The target was the chemotaxis protein CheY from Hyphomicrobium: MKRCLIADKSEIIRTVARHYLEQAQVEVLEADSADAALALIRDKGTDAVILDWRLPGKTTIEILSALRFGDKAKRPLVIYATTENDPADLSRAFAAGANSYLMKPFDQSSFMESMANAGVAA

The starting design was a 63-residue minibinder: MTEKERKALEDWRNGIKSISKLVNRLENEGGKMSKRERKRLLNMIGDYILIFIKMVKKELREQ

A model of the two together, with the target as the first chain:
Amino acid sequence: MKRCLIADKSEIIRTVARHYLEQAQVEVLEADSADAALALIRDKGTDAVILDWRLPGKTTIEILSALRFGDKAKRPLVIYATTENDPADLSRAFAAGANSYLMKPFDQSSFMESMANAGVAA
Amino acid sequence: MTEKERKALEDWRNGIKSISKLVNRLENEGGKMSKRERKRLLNMIGDYILIFIKMVKKELREQ
């Protein structure tokens, strides 16, 4: 993995995630809204996106649908980040195209485990 | 108050809430955790505090 987008409104969450990604030598992009996230994915491309469940601007389903209609050779792997272990919500996110989930708050081991579970472990 | 100051205060408030939730979890649930689980949570709290301080210092410089 060479590039990851952190799509979350929370500055502290993005800062912690950036810290862990940079320790793994990964280039980091950040967005605090759905439109900014989708623009970065379209314009720069990314291998993975950590997508917050309540990113302002669009629902999770809307964001995942937008990624599905894009260039499939450039579709990022999606890590769905949430604060609640709600099986119904997680099931909907996976059905819509999420590849892994990440509980917030996270430490380095749980963060890297979620990335590996999504298929990003390089 | 400027927009930069308002954003910084919001970021700081949210960071404090995140750290406080971790501390509260340790206080409320620590007795039921293994020694390994408690140490992991303590380390997470330490990491978040250190990273939070870096975030605050950066935002102070931007004012």
């Amino acid at each position: 993995m060479k590039r990851c987008l952190i799509a979350d409104k929370s500055e502290i969450i993005r800062t912690v995630a950036r810290h862990y990604l940079e320790q793994a030598q990964v280039e980091v992009l950040e967005a605090d809204s759905a439109d900014a996230a989708l623009a970065l994915i379209r314009d720069k491309g990314t291998d993975a996106v950590i997508l917050d469940w309540r990113l302002p601007g669009k629902t999770t389903i809307e964001i995942l649908s937008a990624l599905r209609f894009g260039d499939k050779a450039k579709r990022p792997l999606v890590i769905y980040a949430t604060t609640e272990n709600d099986p119904a919500d997680l099931s909907r996110a996976f059905a819509a195209g999420a590849n892994s989930y990440l509980m917030k708050p996270f430490d380095q081991s749980s963060f890297m485990e979620s990335m590996a579970n999504a298929g990003v472990a390089a | 108050m400027t927009e930069k100051e308002r954003k910084a205060l919001e970021d700081w408030r949210n960071g404090i809430k995140s750290i406080s939730k971790l501390v509260n979890r340790l206080e409320n649930e620590g007795g039921k955790m293994s020694k390994r689980e408690r140490k992991r949570l303590l380390n997470m709290i330490g990491d978040y505090i250190l990273i939070f301080i870096k975030m605050v210092k950066k935002e102070l410089r931007e004012q």

The site on CheY had two parts. A helix offered the hydrophobic Ile12 and Val16, with Thr15 alongside, the acidic Glu11 at one end, and His19 and Tyr20 at the other. Next to it lay a loop carrying Pro105, Phe106 and Asp107. The binder met this surface mainly with its second helix, supported by its first.

All structures and outcomes here came from computational prediction, and none was measured at the bench. Each variant was compared with the parent sequence, meaning the best design up to that point.

## M55S

Met55, on the binder's second helix, rested against the target's Glu11 and Ile12. The M55S variant was predicted to bind less tightly than the parent sequence and was dropped. The model could not place it reliably on CheY. Serine is short and polar, so it probably left bare the surface that methionine had covered.

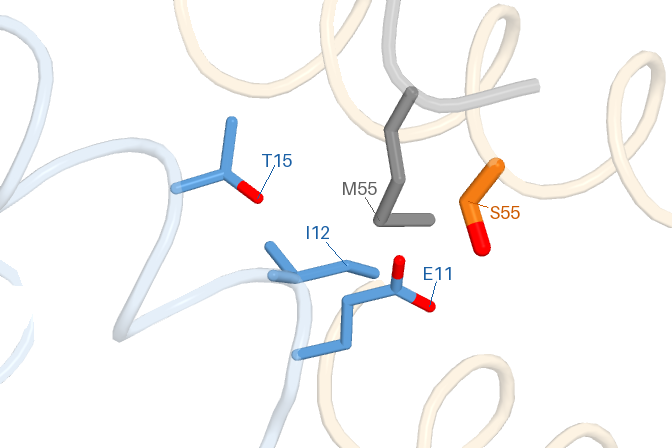
M55S is shown with the old side chain in gray, the new one in orange, and the target's Glu11, Ile12 and Thr15 in blue. Here and below, any dashes link polar atoms that lie close in one sampled model; only those that persist from model to model count as bonds in the text.

## M44Q, D47L, L50I and I51L

Four positions on the second helix changed together. Met44 had touched the target's Pro105, Phe106 and Asp107, Asp47 had grazed its Tyr20, Leu50 had made no lasting contact, and Ile51 had sat on its Thr15, Val16 and His19. With these mutations, predicted recognition continued essentially unaltered, and the parent sequence stayed.

Gln44 hydrogen-bonded to the backbone of the target's Phe106, Leu47 reached its His19 and Tyr20, and Leu51 kept the same partners, while Ile50 remained off the interface. A flat result like this can hide gains and losses that cancel.

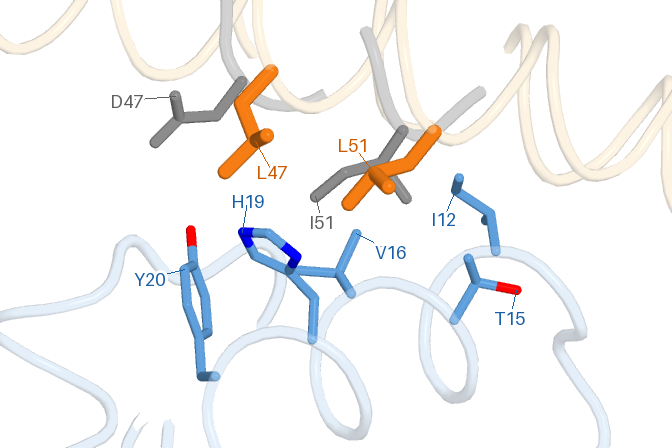
I51L and D47L are shown beside the target's Ile12, Thr15, Val16, His19 and Tyr20.

## Y48W

The binder's Tyr48 lay against the target's Val16, Pro105 and Phe106 and hydrogen-bonded to the Phe106 backbone. With Y48W, computed affinity fell, so tyrosine stayed. No dependable binding geometry emerged. Tryptophan is bulkier and lacks tyrosine's hydroxyl, and either difference could have spoiled the fit between the target's helix and loop.

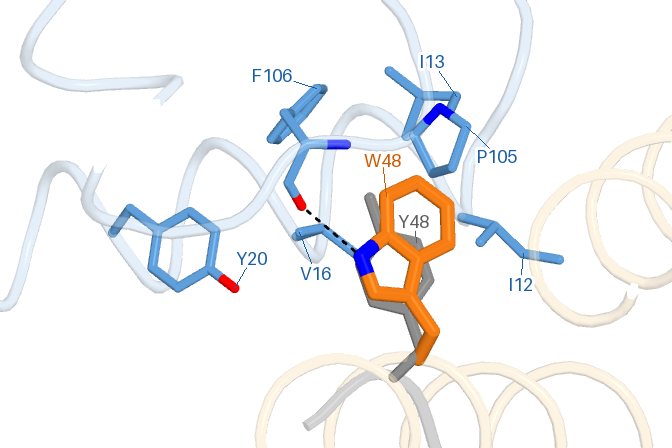
Y48W is shown among the target's Ile12, Ile13, Val16, Tyr20, Pro105 and Phe106.

## I51L

The binder's Ile51, in contact with the target's Thr15, Val16 and His19, now changed on its own. According to the model, I51L likely enhanced binding by a large margin, and this variant became the parent sequence.

Leu51 touched the same residues, so the contacts alone did not explain the gain. Leucine branches farther from the backbone than isoleucine and is more at home in a helix, which may have let it sit more comfortably. The earlier combination had included I51L without a net gain, suggesting that its companions there offset it.

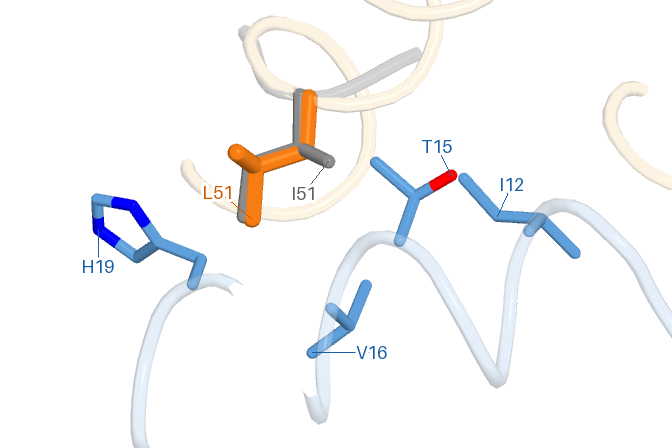
I51L is shown against the target's Ile12, Thr15, Val16 and His19.

## D11S, D47L, M55I and E59H

The binder's Asp11 and Glu59, one on each helix, both put negative charge near the target's Glu11. Met55 touched the target's Glu11 and Ile12, while Asp47 only brushed its Tyr20. The combined variant was predicted to bind more tightly, and all four mutations were carried forward.

Ser11 and His59 each hydrogen-bonded to the target's Glu11, whose salt bridge passed from the binder's Lys7 to its Lys58. Leu47 covered the target's His19 and Tyr20, and Ile55 added its Thr15 to the old contacts. Relief of charge repulsion and broader packing both plausibly helped, though no single mutation could be credited.

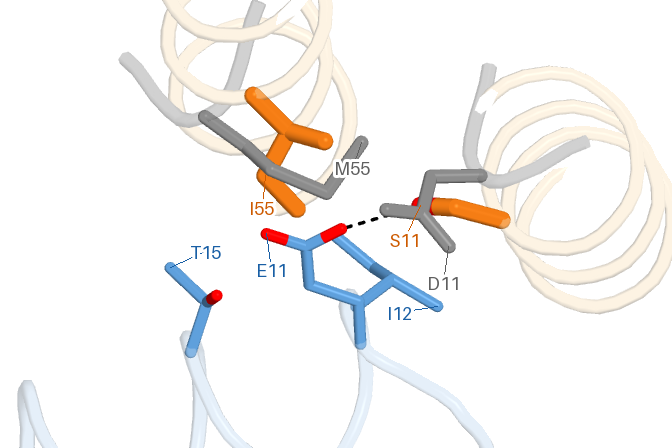
M55I and D11S are shown with the target's Glu11, Ile12 and Thr15.

## S11F, L22N, L47Y and H59R

In the new parent sequence, Ser11 and His59 hydrogen-bonded to the target's Glu11, Leu22 touched its Pro105, and Leu47 lay on its His19 and Tyr20. When all four were replaced, predicted recognition deteriorated sharply, and the variant was set aside. It had no trustworthy placement on the target. Three larger side chains may have crowded the interface while asparagine weakened a hydrophobic contact, but these effects could not be separated.

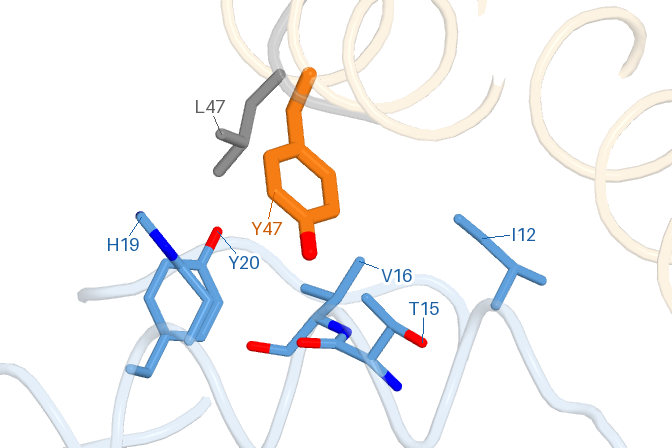
L47Y is shown near the target's Val16, His19 and Tyr20, with the variant laid onto the earlier design's pose.

## R40L, Y48M, F52W and K58R

The binder's Arg40 and Lys58 formed salt bridges with the target's Asp107 and Glu11, respectively. Tyr48 spanned the target's helix and loop, and Phe52 just reached its Ile12. With these four mutations, expected affinity fell steeply, and none was kept. The model did not settle on a complex. Losing the ring and hydrogen bond of Tyr48 was one plausible cause among several.

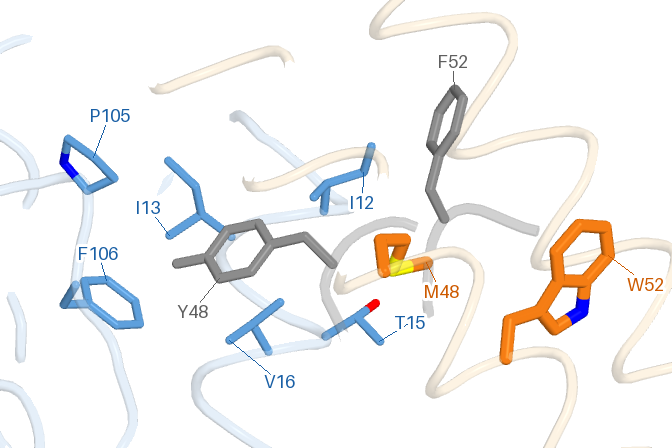
Y48M and F52W are shown with the target's Ile12, Ile13, Thr15, Val16, Pro105 and Phe106.

## I55A

The binder's Ile55 nestled against the target's Glu11, Ile12 and Thr15. The model indicated that I55A likely diminished binding greatly, so isoleucine remained. New contacts could not be assigned with confidence. As with serine earlier, the side chain was probably too small to fill this space.

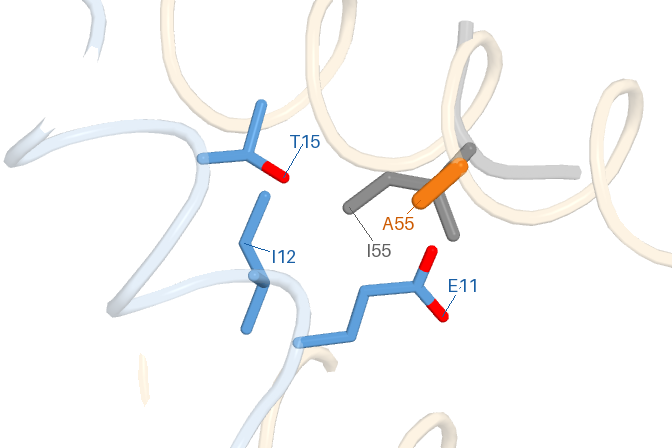
I55A is shown facing the target's Glu11, Ile12 and Thr15.

## L22F

Leu22, on the binder's first helix, leaned on the target's Pro105. The L22F variant was predicted to bind less tightly and was not kept. Phe22 still reached that proline, but the binder's Met44 lost touch with it, and Tyr48 lost the target's Ile12. The larger ring may have nudged its neighbors, although those lost contacts need not have caused the decline.

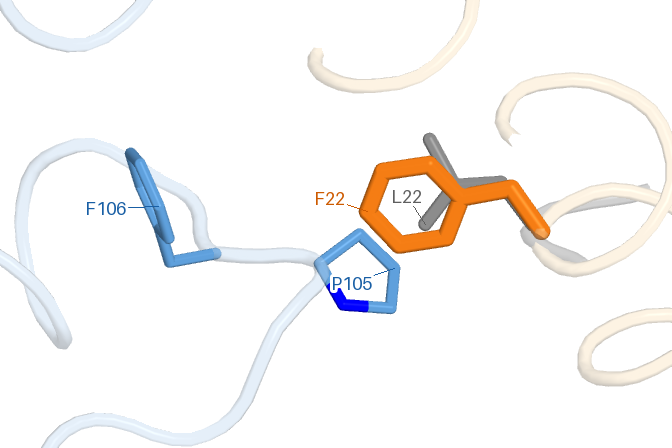
L22F is shown next to the target's Pro105 and Phe106.

## M44Y

The binder's Met44 ran along the target's Pro105, Phe106 and Asp107. Once M44Y was made, modelled recognition deteriorated, and the parent sequence was retained. Tyr44 touched only Asp107 on that loop, suggesting that a rigid ring could not follow the surface as a flexible chain had.

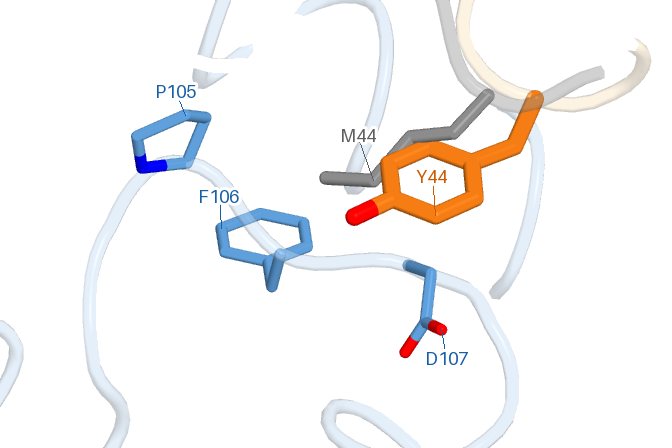
M44Y is shown beside the target's Pro105, Phe106 and Asp107.

## Y48W in a different background

By now the binder's Tyr48 touched the target's Ile12 as well as Val16, Pro105 and Phe106, and still hydrogen-bonded to the Phe106 backbone. With Y48W, predicted affinity fell here too, and tyrosine was kept.

This time the contacts could be read. Trp48 gained the target's Ile13 but lost both the packing and the hydrogen bond at its Phe106. Extra contact with the helix apparently did not repay a looser hold on the loop.

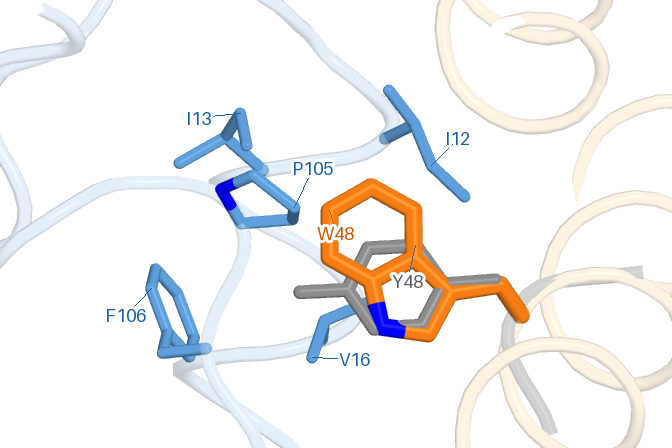
Y48W is shown with the target's Ile12, Ile13, Val16, Pro105 and Phe106.

## K58L

The binder's Lys58 paired its positive charge with the target's Glu11. Judging by the model, K58L likely weakened binding severely, and it was discarded. No reliable bound arrangement was found. Leucine cannot form a salt bridge, so the lost charge pairing was the simplest explanation.

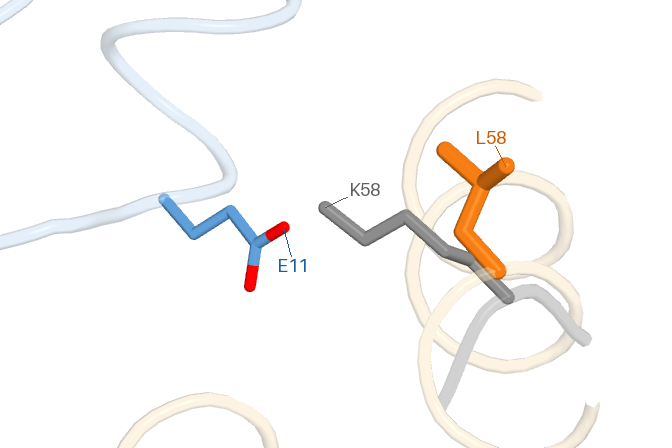
K58L is shown near the target's Glu11, with the variant superimposed on the earlier design's pose.

## N14F

Asn14, on the binder's first helix, made only glancing contact with the target's Ser10 and Ile12. The N14F variant was predicted to bind about as tightly as the parent sequence, which stayed in place. Phe14 lay against the target's Lys9 and Ser10, a polar rim that probably offered an aromatic ring little reward.

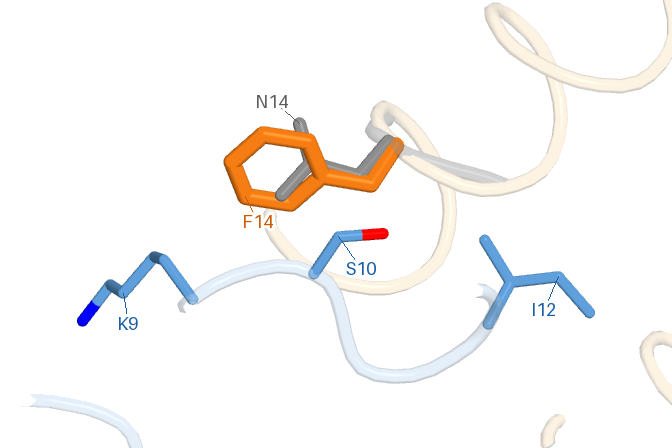
N14F is shown by the target's Lys9, Ser10 and Ile12.

## S11R

The binder's Ser11 touched and hydrogen-bonded to the target's Glu11. With S11R, computed recognition deteriorated badly, so serine stayed. Arg11 did form a salt bridge with that glutamate, but the binder's Lys58 lost its own. The long arginine may have displaced a better-positioned partner at an already crowded spot.

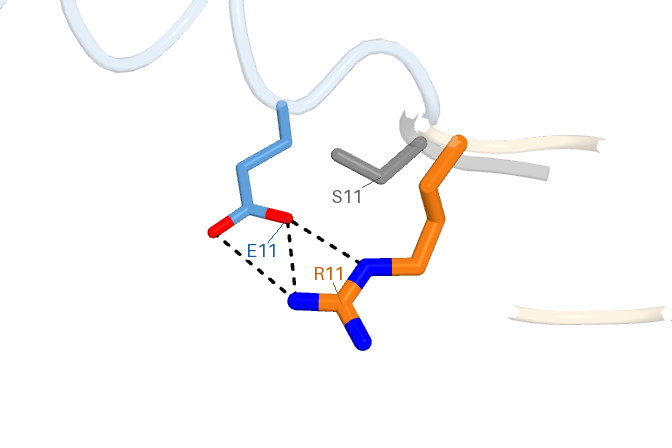
S11R is shown with the target's Glu11.

## I55Y

This mutation put an aromatic ring where the binder's Ile55 met the target's Glu11, Ile12 and Thr15. Predicted affinity dropped a long way, and I55Y was rejected. The model gave no clear placement for the variant. Tyrosine was probably too large, which, together with the serine and alanine results, suggested a space suited to a medium-sized hydrophobic residue.

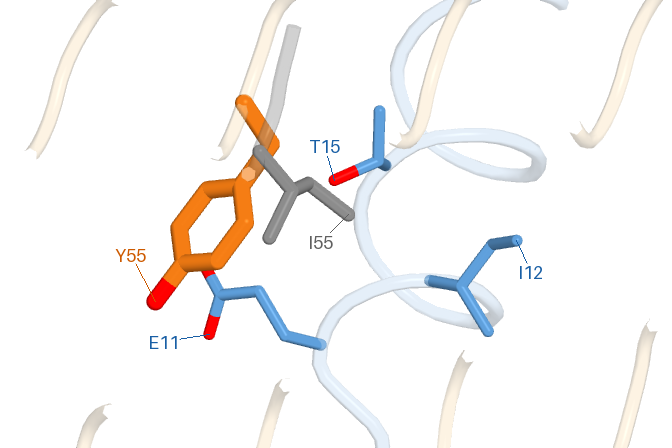
I55Y is shown against the target's Glu11, Ile12 and Thr15.

## L51E, I55V, K58M and H59N

The binder's Leu51 and Ile55 together covered the target's Glu11, Ile12, Thr15, Val16 and His19, while Lys58 and His59 made polar contacts with its Glu11. By the model's account, these four mutations likely diminished binding greatly, and none went forward. The bound geometry was uncertain. Placing a charge against the target's Val16 and removing the salt bridge could both have been costly, but individual contributions were unknown.

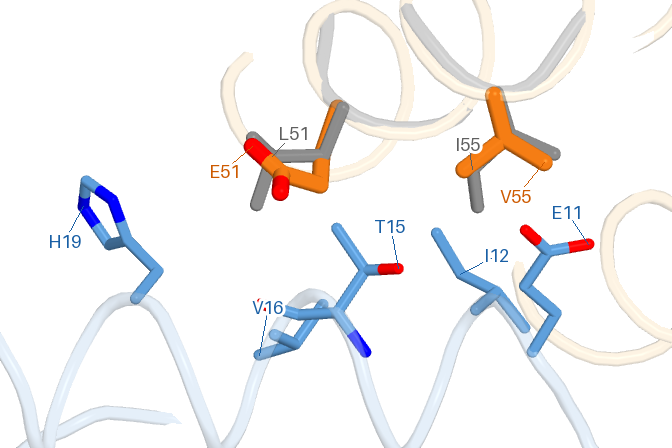
L51E and I55V are shown on the earlier design's pose, with the target's Glu11, Ile12, Thr15, Val16 and His19.

## A8I, K32R, K57E and K58R

The binder's Ala8, Lys32 and Lys57 had no persistent contact with CheY, whereas Lys58 bridged to the target's Glu11. This variant was expected to bind about as tightly as the parent sequence and was not adopted.

Arg58 preserved the salt bridge and the other three stayed off the interface, which probably explained the tolerance. The binder's Met44 and Tyr48 lost the target's Pro105 and Ile12, respectively, with no evident net cost.

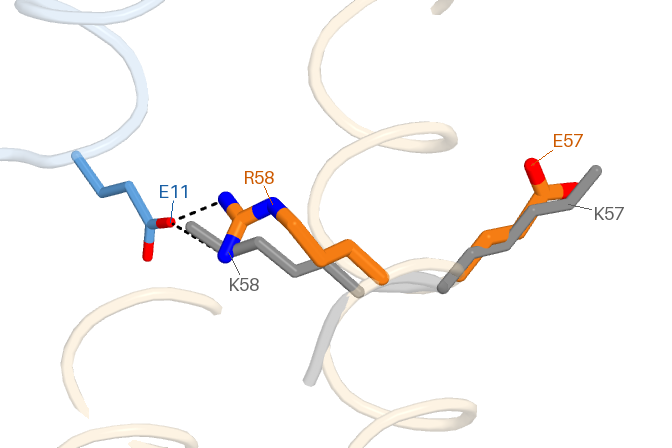
K58R and K57E are shown with the target's Glu11.

## M44Q

The binder's Met44, lying along the target's Pro105, Phe106 and Asp107, changed to glutamine with no accompanying mutations. Predicted recognition improved, and M44Q was kept.

Gln44 still touched the target's Asp107 and now hydrogen-bonded to the backbone of its Pro105 and Phe106. Glutamine has much of methionine's reach and flexibility, and its amide likely suited the exposed backbone of this loop better.

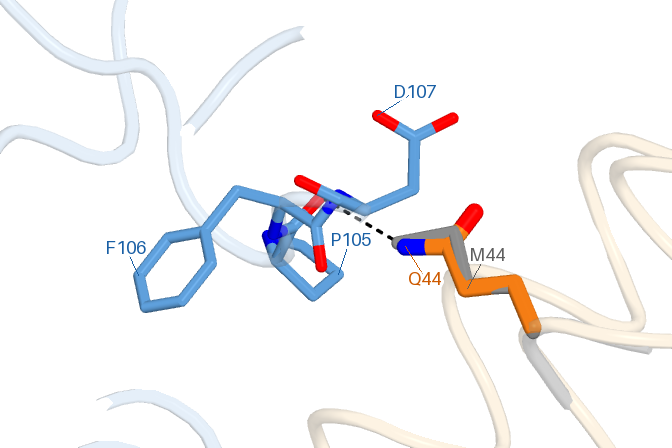
M44Q is shown alongside the target's Pro105, Phe106 and Asp107.

## The best design and what CheY favored

The best design carried D11S, M44Q, D47L, I51L, M55I and E59H. It was predicted to bind far better than the starting design, with a confidently modelled interface.

Its sequence was: MTEKERKALESWRNGIKSISKLVNRLENEGGKMSKRERKRLLNQIGLYILLFIKIVKKHLREQ

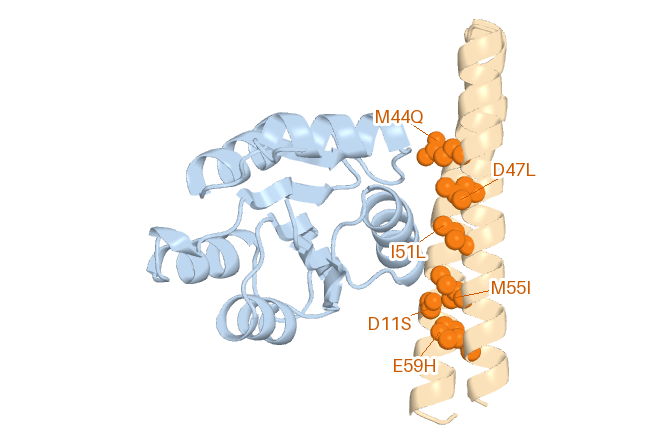
The final complex is shown with the target in pale blue, the binder in pale orange, and side chains that differ from the start as orange spheres.

Along the target's helix, the predictions favored medium-sized hydrophobic side chains. Leucine at binder position 51 gave the clearest gain, and isoleucine suited position 55. Leu47 extended this strip to the target's His19 and Tyr20, though it was never tested alone.

At the target's loop, they favored hydrogen bonds to the backbone, supplied by the binder's Gln44 and Tyr48, with Leu22 resting on the target's Pro105. Around the target's Glu11, they favored a positive charge at binder position 58, with the hydrogen-bonding Ser11 and His59, introduced as part of a group, in place of acidic residues.

The predictions argued against larger rings at binder positions 22, 44, 48 and 55, very small residues at 55, arginine at 11, and removing the charge at 58.